The target is a nonstructural protein from an unclassified member of the Microviridae. In both sequences, residues are numbered sequentially along each chain shown.

Target sequence: MAQLLMAYQMRDVRNDVTFDPFFCFSDGEAKRRIRTLLACPQGSNAFCSHPTEFELYRVGSYDRCKVGFDSCVPVSLGVLSDL

Starting antibody, VH and VL: VH: QVQLVQSGAEVAKPGTSVKLSCKASGYTSTHFRTQWVKQRPGQGLEWIGTIYSSNRVLGYAQKFQGKATLTADKSSKTVYMHLSSLASEDSAVYYCARFEVSYGQIENYWGQGTSVTVSS VL: DIVMTQSHLSMSTSLGDPVSITCKASQDIDNYLAWYQQKPGQSPRRLIYSASNRAIGVPDRFTGSGAGTDFTFTISSVQAEDLAVYYCQQKYSYPRTFGGGTKLEIK

A model of the two together, with the target as the first chain:
Amino acid sequence: MAQLLMAYQMRDVRNDVTFDPFFCFSDGEAKRRIRTLLACPQGSNAFCSHPTEFELYRVGSYDRCKVGFDSCVPVSLGVLSDL
Amino acid sequence: QVQLVQSGAEVAKPGTSVKLSCKASGYTSTHFRTQWVKQRPGQGLEWIGTIYSSNRVLGYAQKFQGKATLTADKSSKTVYMHLSSLASEDSAVYYCARFEVSYGQIENYWGQGTSVTVSS
Amino acid sequence: DIVMTQSHLSMSTSLGDPVSITCKASQDIDNYLAWYQQKPGQSPRRLIYSASNRAIGVPDRFTGSGAGTDFTFTISSVQAEDLAVYYCQQKYSYPRTFGGGTKLEIK
């Protein structure tokens, strides 16, 4: 049975705009996913092109055994270029 | 409530250097951005540079390349600005300003300012 | 470097009247603009971010508008405590340049 999923969002720190959440089983998995995203060719997405302008946050959790989502006070995981 | 406390006023001779500090108190993340701003008496605001808490400088204004050096200590939530080769035009108030997440909106906090006076 | 121009160094107005302060960028900066208030003897305070979003605790009389290169900061009904210098700052790129400031004087 799948464990609790953690929810993550990226934020553009220039205009304080957040992106749609994504889910991983841990902060480590989320960071690895971002590192893969940043390994794409320059210009293929905004995160690769400007990794210092975005930050990653953990914002909640999702238990696949119930209906709903548990939000939390955002926990910064740092700027994308440091992940 | 987050409060930024900057180090005390400095009086320095031309050609010397000073190191200013900016420390957060209260609840804060260990992941933060701090910009430094210069204001000469009766003048406007001048952006110096921005540093991320991992000790990564995100940029300097060209005018301050070689003049200002920013460093950060993530564990103490303190950032520093070193001003070298001081001259009369470096006499100013220097502000730090921090951006932090709070309840969904990024909040912006300013220190009280540090006065630097370069006297001949 | 992106140059931010505030065309008026100072403006005089009467209590209760509206006032608008302008800021022009030397290139398109989308909505990456903030407005700051600095009262005499005080540190700056951010009032507006992302061109038009009011920061927490900022009174409703303060509004911002514009995008691209032309931005406006408006006080709908000027109060005595609004005596300050107002600065725009672009956050589109580094260096994060400020405008020269506009001092609001109240008659």

Everything said here about structure or binding is computed by a model; none of it has been measured.

## Variant 1: I106L in VH

The starting design is the first incumbent. This mutation replaces Ile106, in CDR-H3 of VH, with Leu. Predicted binding is about the same, so the incumbent stays as it is. Ile106 packs against the target's Arg11 and Asp16, whereas Leu106 keeps only the Asp16 contact. The two side chains are similar in size and both are hydrophobic, which probably explains why the swap matters so little.

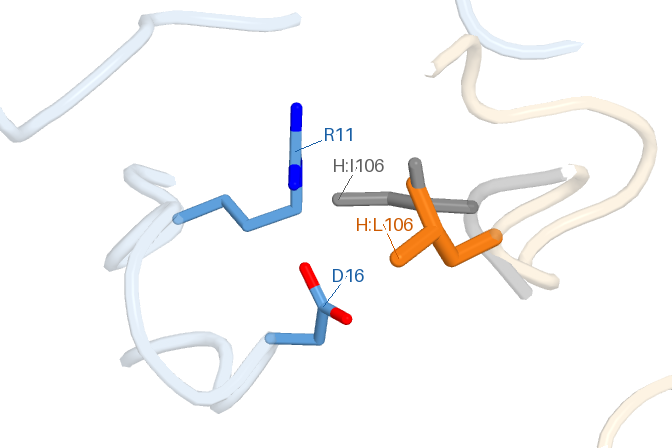
Close-up of I106L in VH with the target's Arg11 and Asp16; the old side chain is gray, the new one orange and the target's residues blue. Here and below, any dashes link polar atoms that lie close in one sampled model; the text goes by what most predictions agree on, which may be fewer bonds.

## Variant 2: R33A in VH

Here Arg33, in CDR-H1 of VH, becomes Ala. The mutation is predicted to impair binding severely, and the incumbent is kept. Arg33 packs on the target's Val13, hydrogen-bonds to the backbone of Thr52 and forms a salt bridge with Glu55. With Ala33, the model no longer settles on a dependable placement of the antibody, so no new contacts can be read. Ala has neither the charge nor the reach to replace Arg, and that loss is the likely cause.

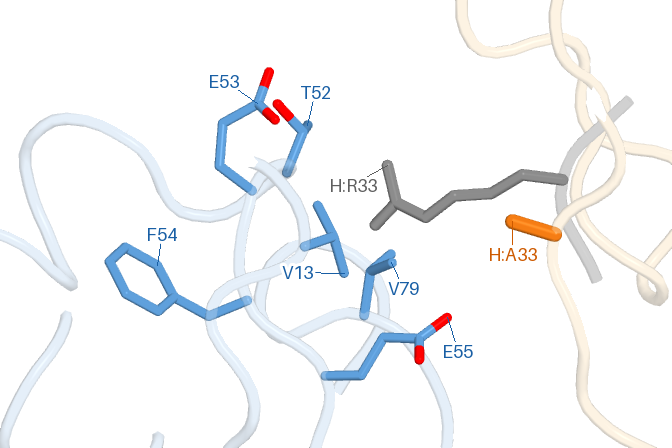
Close-up of R33A in VH, with the target's Val13, Thr52, Glu53, Phe54, Glu55 and Val79.

## Variant 3: R33Y in VH

The same VH position now receives Tyr, a large side chain that can hydrogen-bond but has no positive charge. Computed binding goes down, though less drastically than with Ala, and Arg33 stays. Tyr33 still packs on the target's Val13 and still hydrogen-bonds to the backbone of Thr52. What disappears is the salt bridge with Glu55. Tyr52 of VH gains a hydrogen bond to that same Glu55, while Ser50 of VL stops packing on Asn15. The missing charge pairing is a reasonable explanation for the drop.

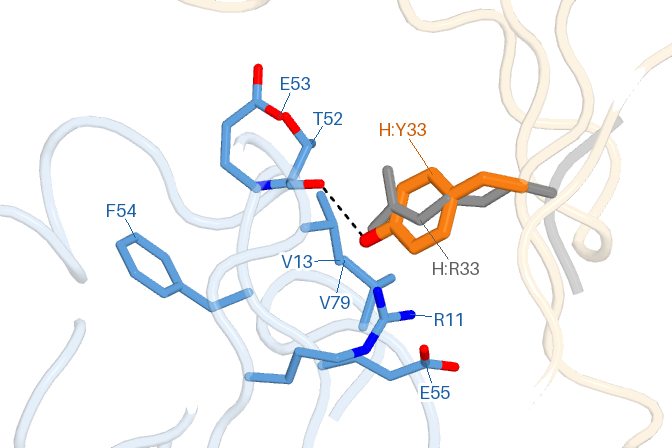
Close-up of R33Y in VH, with the target's Arg11, Val13, Thr52, Glu53, Phe54, Glu55 and Val79.

## Variant 4: Y32W in VL

Tyr32, in CDR-L1 of VL, is exchanged for the bulkier Trp. The variant is predicted to bind less well than the incumbent, which is retained. Tyr32 packs on the target's Arg14 and Asn15 and hydrogen-bonds to Arg14. Trp32 keeps the packing but hydrogen-bonds to Asn15 instead. Elsewhere, Tyr103 of VH now packs on Cys72 and Lys91 of VL forms a salt bridge with Asp16, while Ser50 of VL loses its packing on Asn15. With contacts both gained and lost, the interface does not clearly explain the decline; Trp's extra bulk may suit this spot less well.

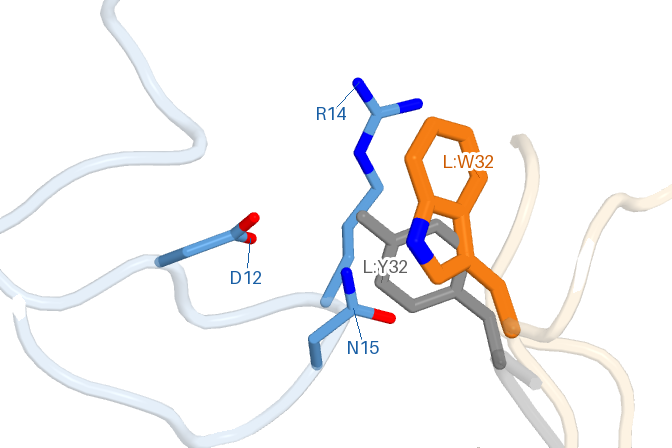
Close-up of Y32W in VL, with the target's Asp12, Arg14 and Asn15.

## Variant 5: Y92S in VL

This mutation trades Tyr92, in CDR-L3 of VL, for the much smaller, polar Ser. It is predicted to improve binding, so Y92S is carried forward in the new incumbent. Tyr92 comes only marginally within range of the target's Arg14, and Ser92 does no more. The contacts therefore do not explain the gain. They show only that a large aromatic side chain is not needed here.

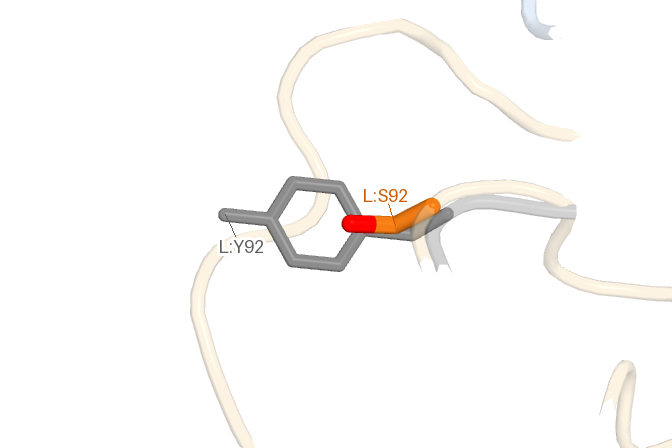
Close-up of Y92S in VL, where no target residue is close enough to be drawn.

## Variant 6: I106F in VH

Position 106 of VH is revisited, this time with the aromatic Phe in place of Ile. Computed binding is essentially unchanged, and Ile106 remains. Both side chains pack on the target's Arg11 and Asp16, and Tyr32 of VL gains a hydrogen bond to Arg14 in this model. Like Leu before it, Phe preserves the hydrophobic character of the position, which seems to be enough to hold binding level.

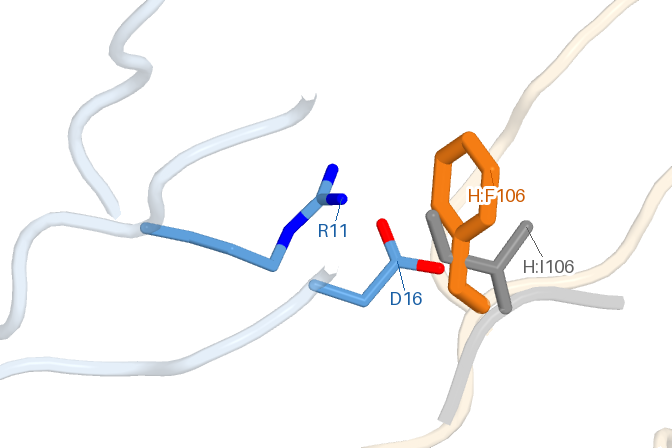
Close-up of I106F in VH, with the target's Arg11 and Asp16.

## Variant 7: R56K/F99N in VH

Two VH mutations arrive together: Arg56 in CDR-H2 becomes Lys, and Phe99 in CDR-H3 becomes Asn. Together they are predicted to improve binding, and both enter the incumbent. Arg56 forms a salt bridge with the target's Asp82; Lys56 keeps it and adds a hydrogen bond to Ser81. Phe99 has no lasting contact with the target, and Asn99 only grazes Asp16. In VL, Tyr32 gains a hydrogen bond to Arg14 and Lys91 begins to pack on that residue. Retaining a positive charge opposite Asp82 makes sense, but no variant separates the two mutations, so the gain cannot be assigned to either.

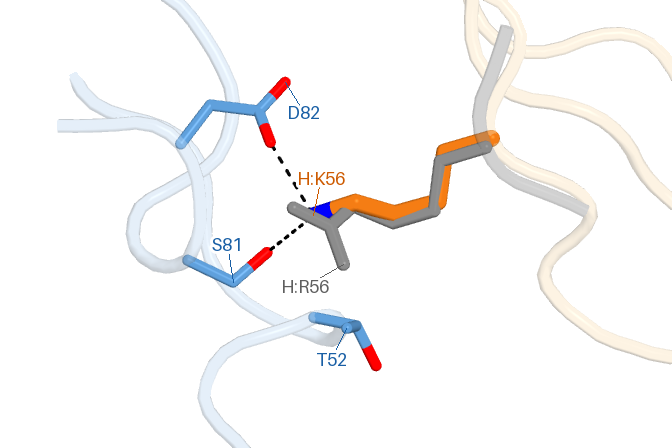
Close-up of R56K in VH, with the target's Thr52, Ser81 and Asp82.

## Variant 8: S50G in VL

Ser50, in CDR-L2 of VL, is replaced by Gly, which has no side chain beyond a hydrogen. Computed binding goes up again, and S50G joins the incumbent. This is surprising on the contacts alone: Ser50 hydrogen-bonds to the backbone of the target's Asn15, while Gly50 makes only slight contact with that residue. Nothing in the interface accounts for the improvement, although it does suggest that the lost hydrogen bond is dispensable.

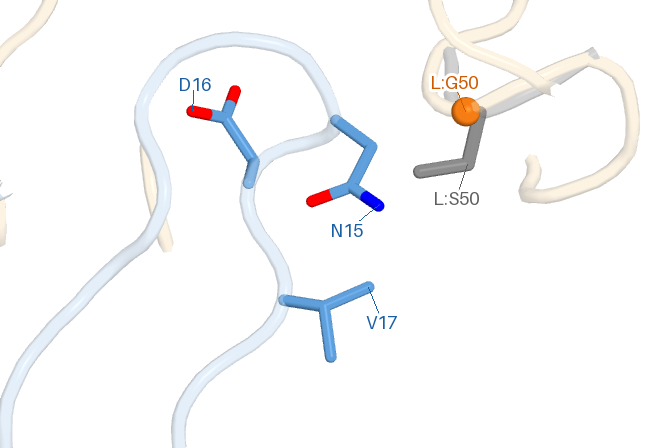
Close-up of S50G in VL, with the target's Asn15, Asp16 and Val17.

## Variant 9: V101Y in VH

Val101, in CDR-H3 of VH, becomes the larger, aromatic Tyr. Predicted binding barely moves, and the incumbent keeps Val. Val101 packs on the target's Arg11, Tyr57 and Pro74. Tyr101 still packs on Tyr57 and Pro74 but exchanges Arg11 for Thr18, and it adds a hydrogen bond to Gln9. The new contacts may simply offset the lost one.

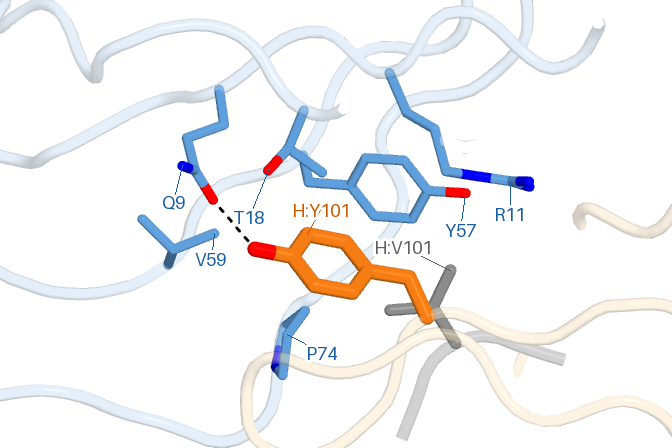
Close-up of V101Y in VH, with the target's Gln9, Arg11, Thr18, Tyr57, Val59 and Pro74.

## Variant 10: H31N in VH

In CDR-H1 of VH, His31 gives way to Asn, which is smaller and also polar. The model ranks the variant level with the incumbent, and His31 stays. His31 packs on the target's Ser76, Leu77 and Gly78. Asn31 packs only on Gly78 but hydrogen-bonds to Ser76, including its backbone. Polar contacts appear to make up for the reduced packing.

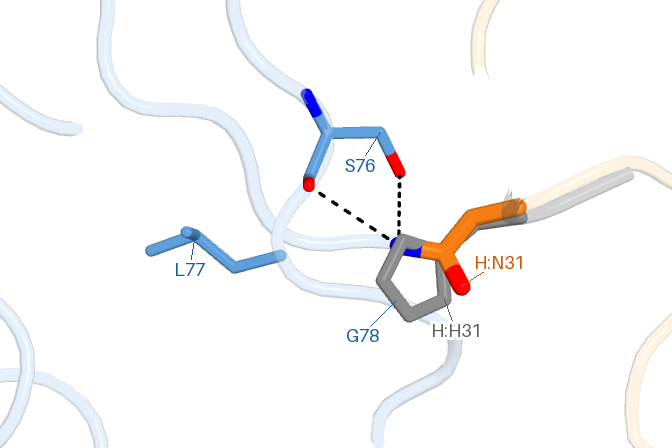
Close-up of H31N in VH, with the target's Ser76, Leu77 and Gly78.

## Variant 11: S29Q/H31I in VH

Two CDR-H1 mutations are combined in VH: Ser29 becomes Gln and His31 becomes Ile. The pair is predicted to impair binding, so neither is kept. Ser29 lies at the edge of contact with the target's Ser76, whereas Gln29 hydrogen-bonds to the backbone of Pro74 and Ser76. Ile31 packs on Ser76, Leu77 and Gly78, just as His31 does. Ser54 of VH, however, loses its hydrogen bond to Asp82. That loss may contribute, but the result cannot be pinned on either mutation.

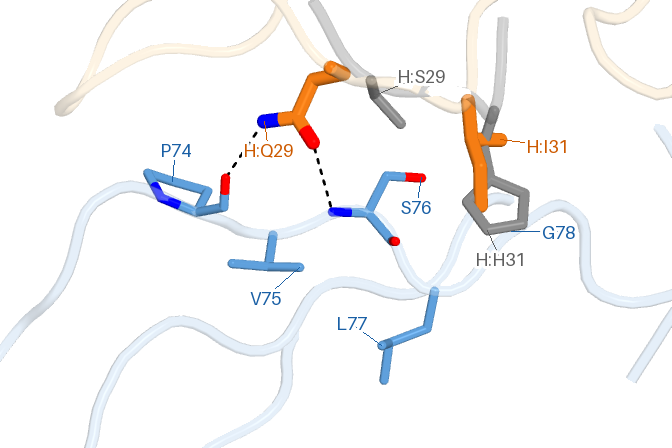
Close-up of S29Q/H31I in VH, with the target's Pro74, Val75, Ser76, Leu77 and Gly78.

## Variant 12: L58T in VH

Leu58, in CDR-H2 of VH, is changed to the smaller, more polar Thr. Computed binding goes down, and Leu58 is retained. Leu58 packs on the target's Thr52, while Thr58 has no lasting contact. Tyr52 of VH shifts its contacts to Thr52, giving up its packing on Gly78 and its hydrogen bond to the backbone of Val79, and Lys56 loses its hydrogen bond to Ser81. The smaller side chain probably cannot replace Leu's hydrophobic packing.

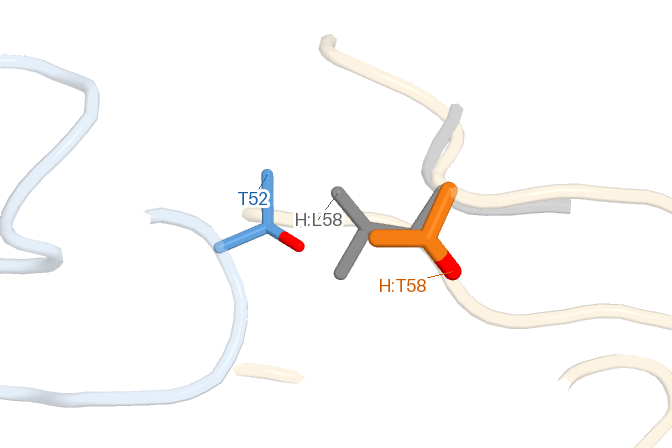
Close-up of L58T in VH, with the target's Thr52.

## Variant 13: Y27F in VH

This mutation turns Tyr27, in CDR-H1 of VH, into Phe, removing a hydroxyl group and little else. Predicted binding holds steady, and Tyr27 stays. Neither side chain makes a lasting contact with the target, which fits the flat result.

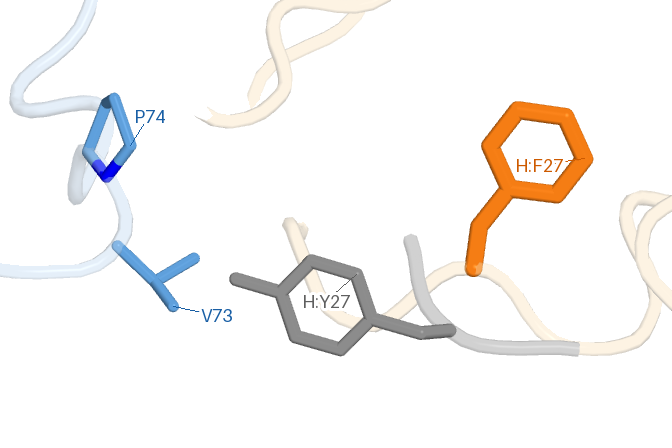
Close-up of Y27F in VH, with the target's Val73 and Pro74.

## Variant 14: Y52W in VH

Tyr52, in CDR-H2 of VH, is replaced by the larger aromatic Trp. The variant comes out about even with the incumbent, which is left unchanged. Tyr52 packs on the target's Gly78 and Val79 and hydrogen-bonds to the backbone of Val79. Trp52 keeps that packing, extends it to Glu55, and hydrogen-bonds to Asp82 instead. His31 of VH also gains a hydrogen bond to the backbone of Ser76. Shared aromatic packing probably keeps the two comparable.

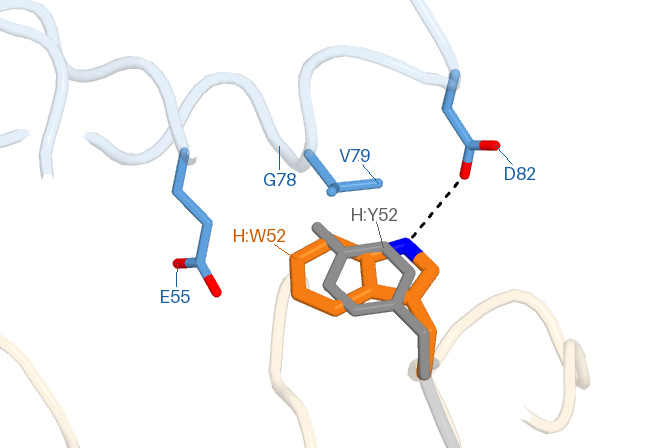
Close-up of Y52W in VH, with the target's Glu55, Gly78, Val79 and Asp82.

## Variant 15: S29V in VH

Ser29 of VH is mutated again, now alone and to the hydrophobic Val. The change is predicted to impair binding, and Ser29 remains. Both side chains touch the target's Ser76 only lightly, so the contacts do not explain the drop. Val's lack of polarity may be a poorer match for this site.

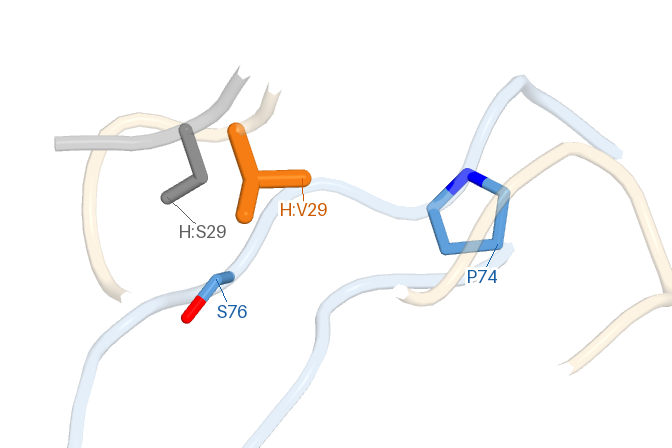
Close-up of S29V in VH, with the target's Pro74 and Ser76.

## Variant 16: R33S in VH

Arg33 of VH is replaced once more, by the small, uncharged Ser. Computed binding falls sharply, and the incumbent stands. Arg33's packing on the target's Val13, its hydrogen bond to the backbone of Thr52 and its salt bridge with Glu55 have no visible successor, because the model again finds no reliable placement. As with Ala, the likely reason is the loss of both size and charge.

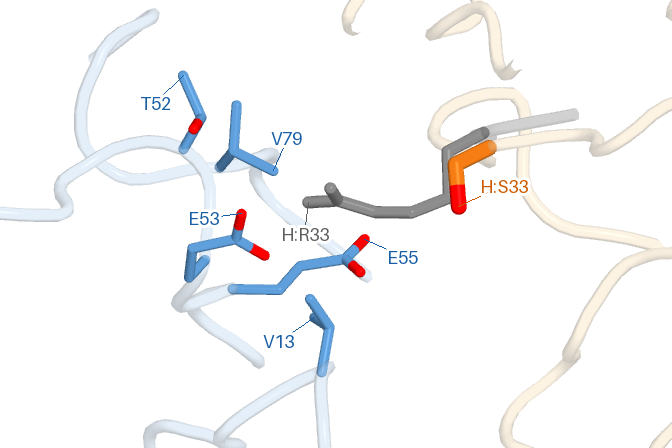
Close-up of R33S in VH, with the target's Val13, Thr52, Glu53, Glu55 and Val79.

## The overall best

The best design overall is variant 8, which carries R56K/F99N in VH and Y92S/S50G in VL. It is predicted to bind far better than the starting antibody.

Final antibody, VH and VL: VH: QVQLVQSGAEVAKPGTSVKLSCKASGYTSTHFRTQWVKQRPGQGLEWIGTIYSSNKVLGYAQKFQGKATLTADKSSKTVYMHLSSLASEDSAVYYCARNEVSYGQIENYWGQGTSVTVSS VL: DIVMTQSHLSMSTSLGDPVSITCKASQDIDNYLAWYQQKPGQSPRRLIYGASNRAIGVPDRFTGSGAGTDFTFTISSVQAEDLAVYYCQQKSSYPRTFGGGTKLEIK

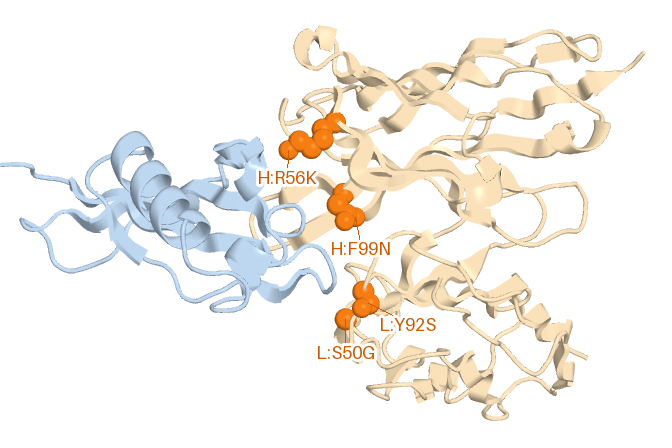
The whole final complex, with the target pale blue, the binder pale orange and the side chains that differ from the start shown as orange spheres.

## What this target wants from a binder

The predictions favor keeping Arg at VH 33 above all. It meets the target's Val13, Thr52 and Glu55, and Tyr, Ala and Ser all fare worse there, the two small residues by far. Positive charge also suits the target's other acidic residues: in the final model, Lys56 of VH pairs with Asp82, and Arg46 and Arg96 of VL pair with Asp16 and Glu53. The benefit of Lys56 remains unseparated from F99N, and the two VL arginines are untested.

Hydrophobic or aromatic side chains suit much of the rest of the VH surface. Position 58 favors Leu over Thr, 106 accepts Ile, Leu or Phe, 101 accepts Val or Tyr, and 52 accepts Tyr or Trp. At 31, His and Asn perform alike, while Ile was tried only alongside S29Q. Ser is the safest choice at 29.

In VL, the predictions favor Tyr over Trp at 32, Ser over Tyr at 92 and Gly over Ser at 50, though the contacts do not explain the last two preferences. The main things to avoid are losing the charge at VH 33, trimming the hydrophobic side chain at VH 58, and assuming that an added hydrogen bond must improve binding.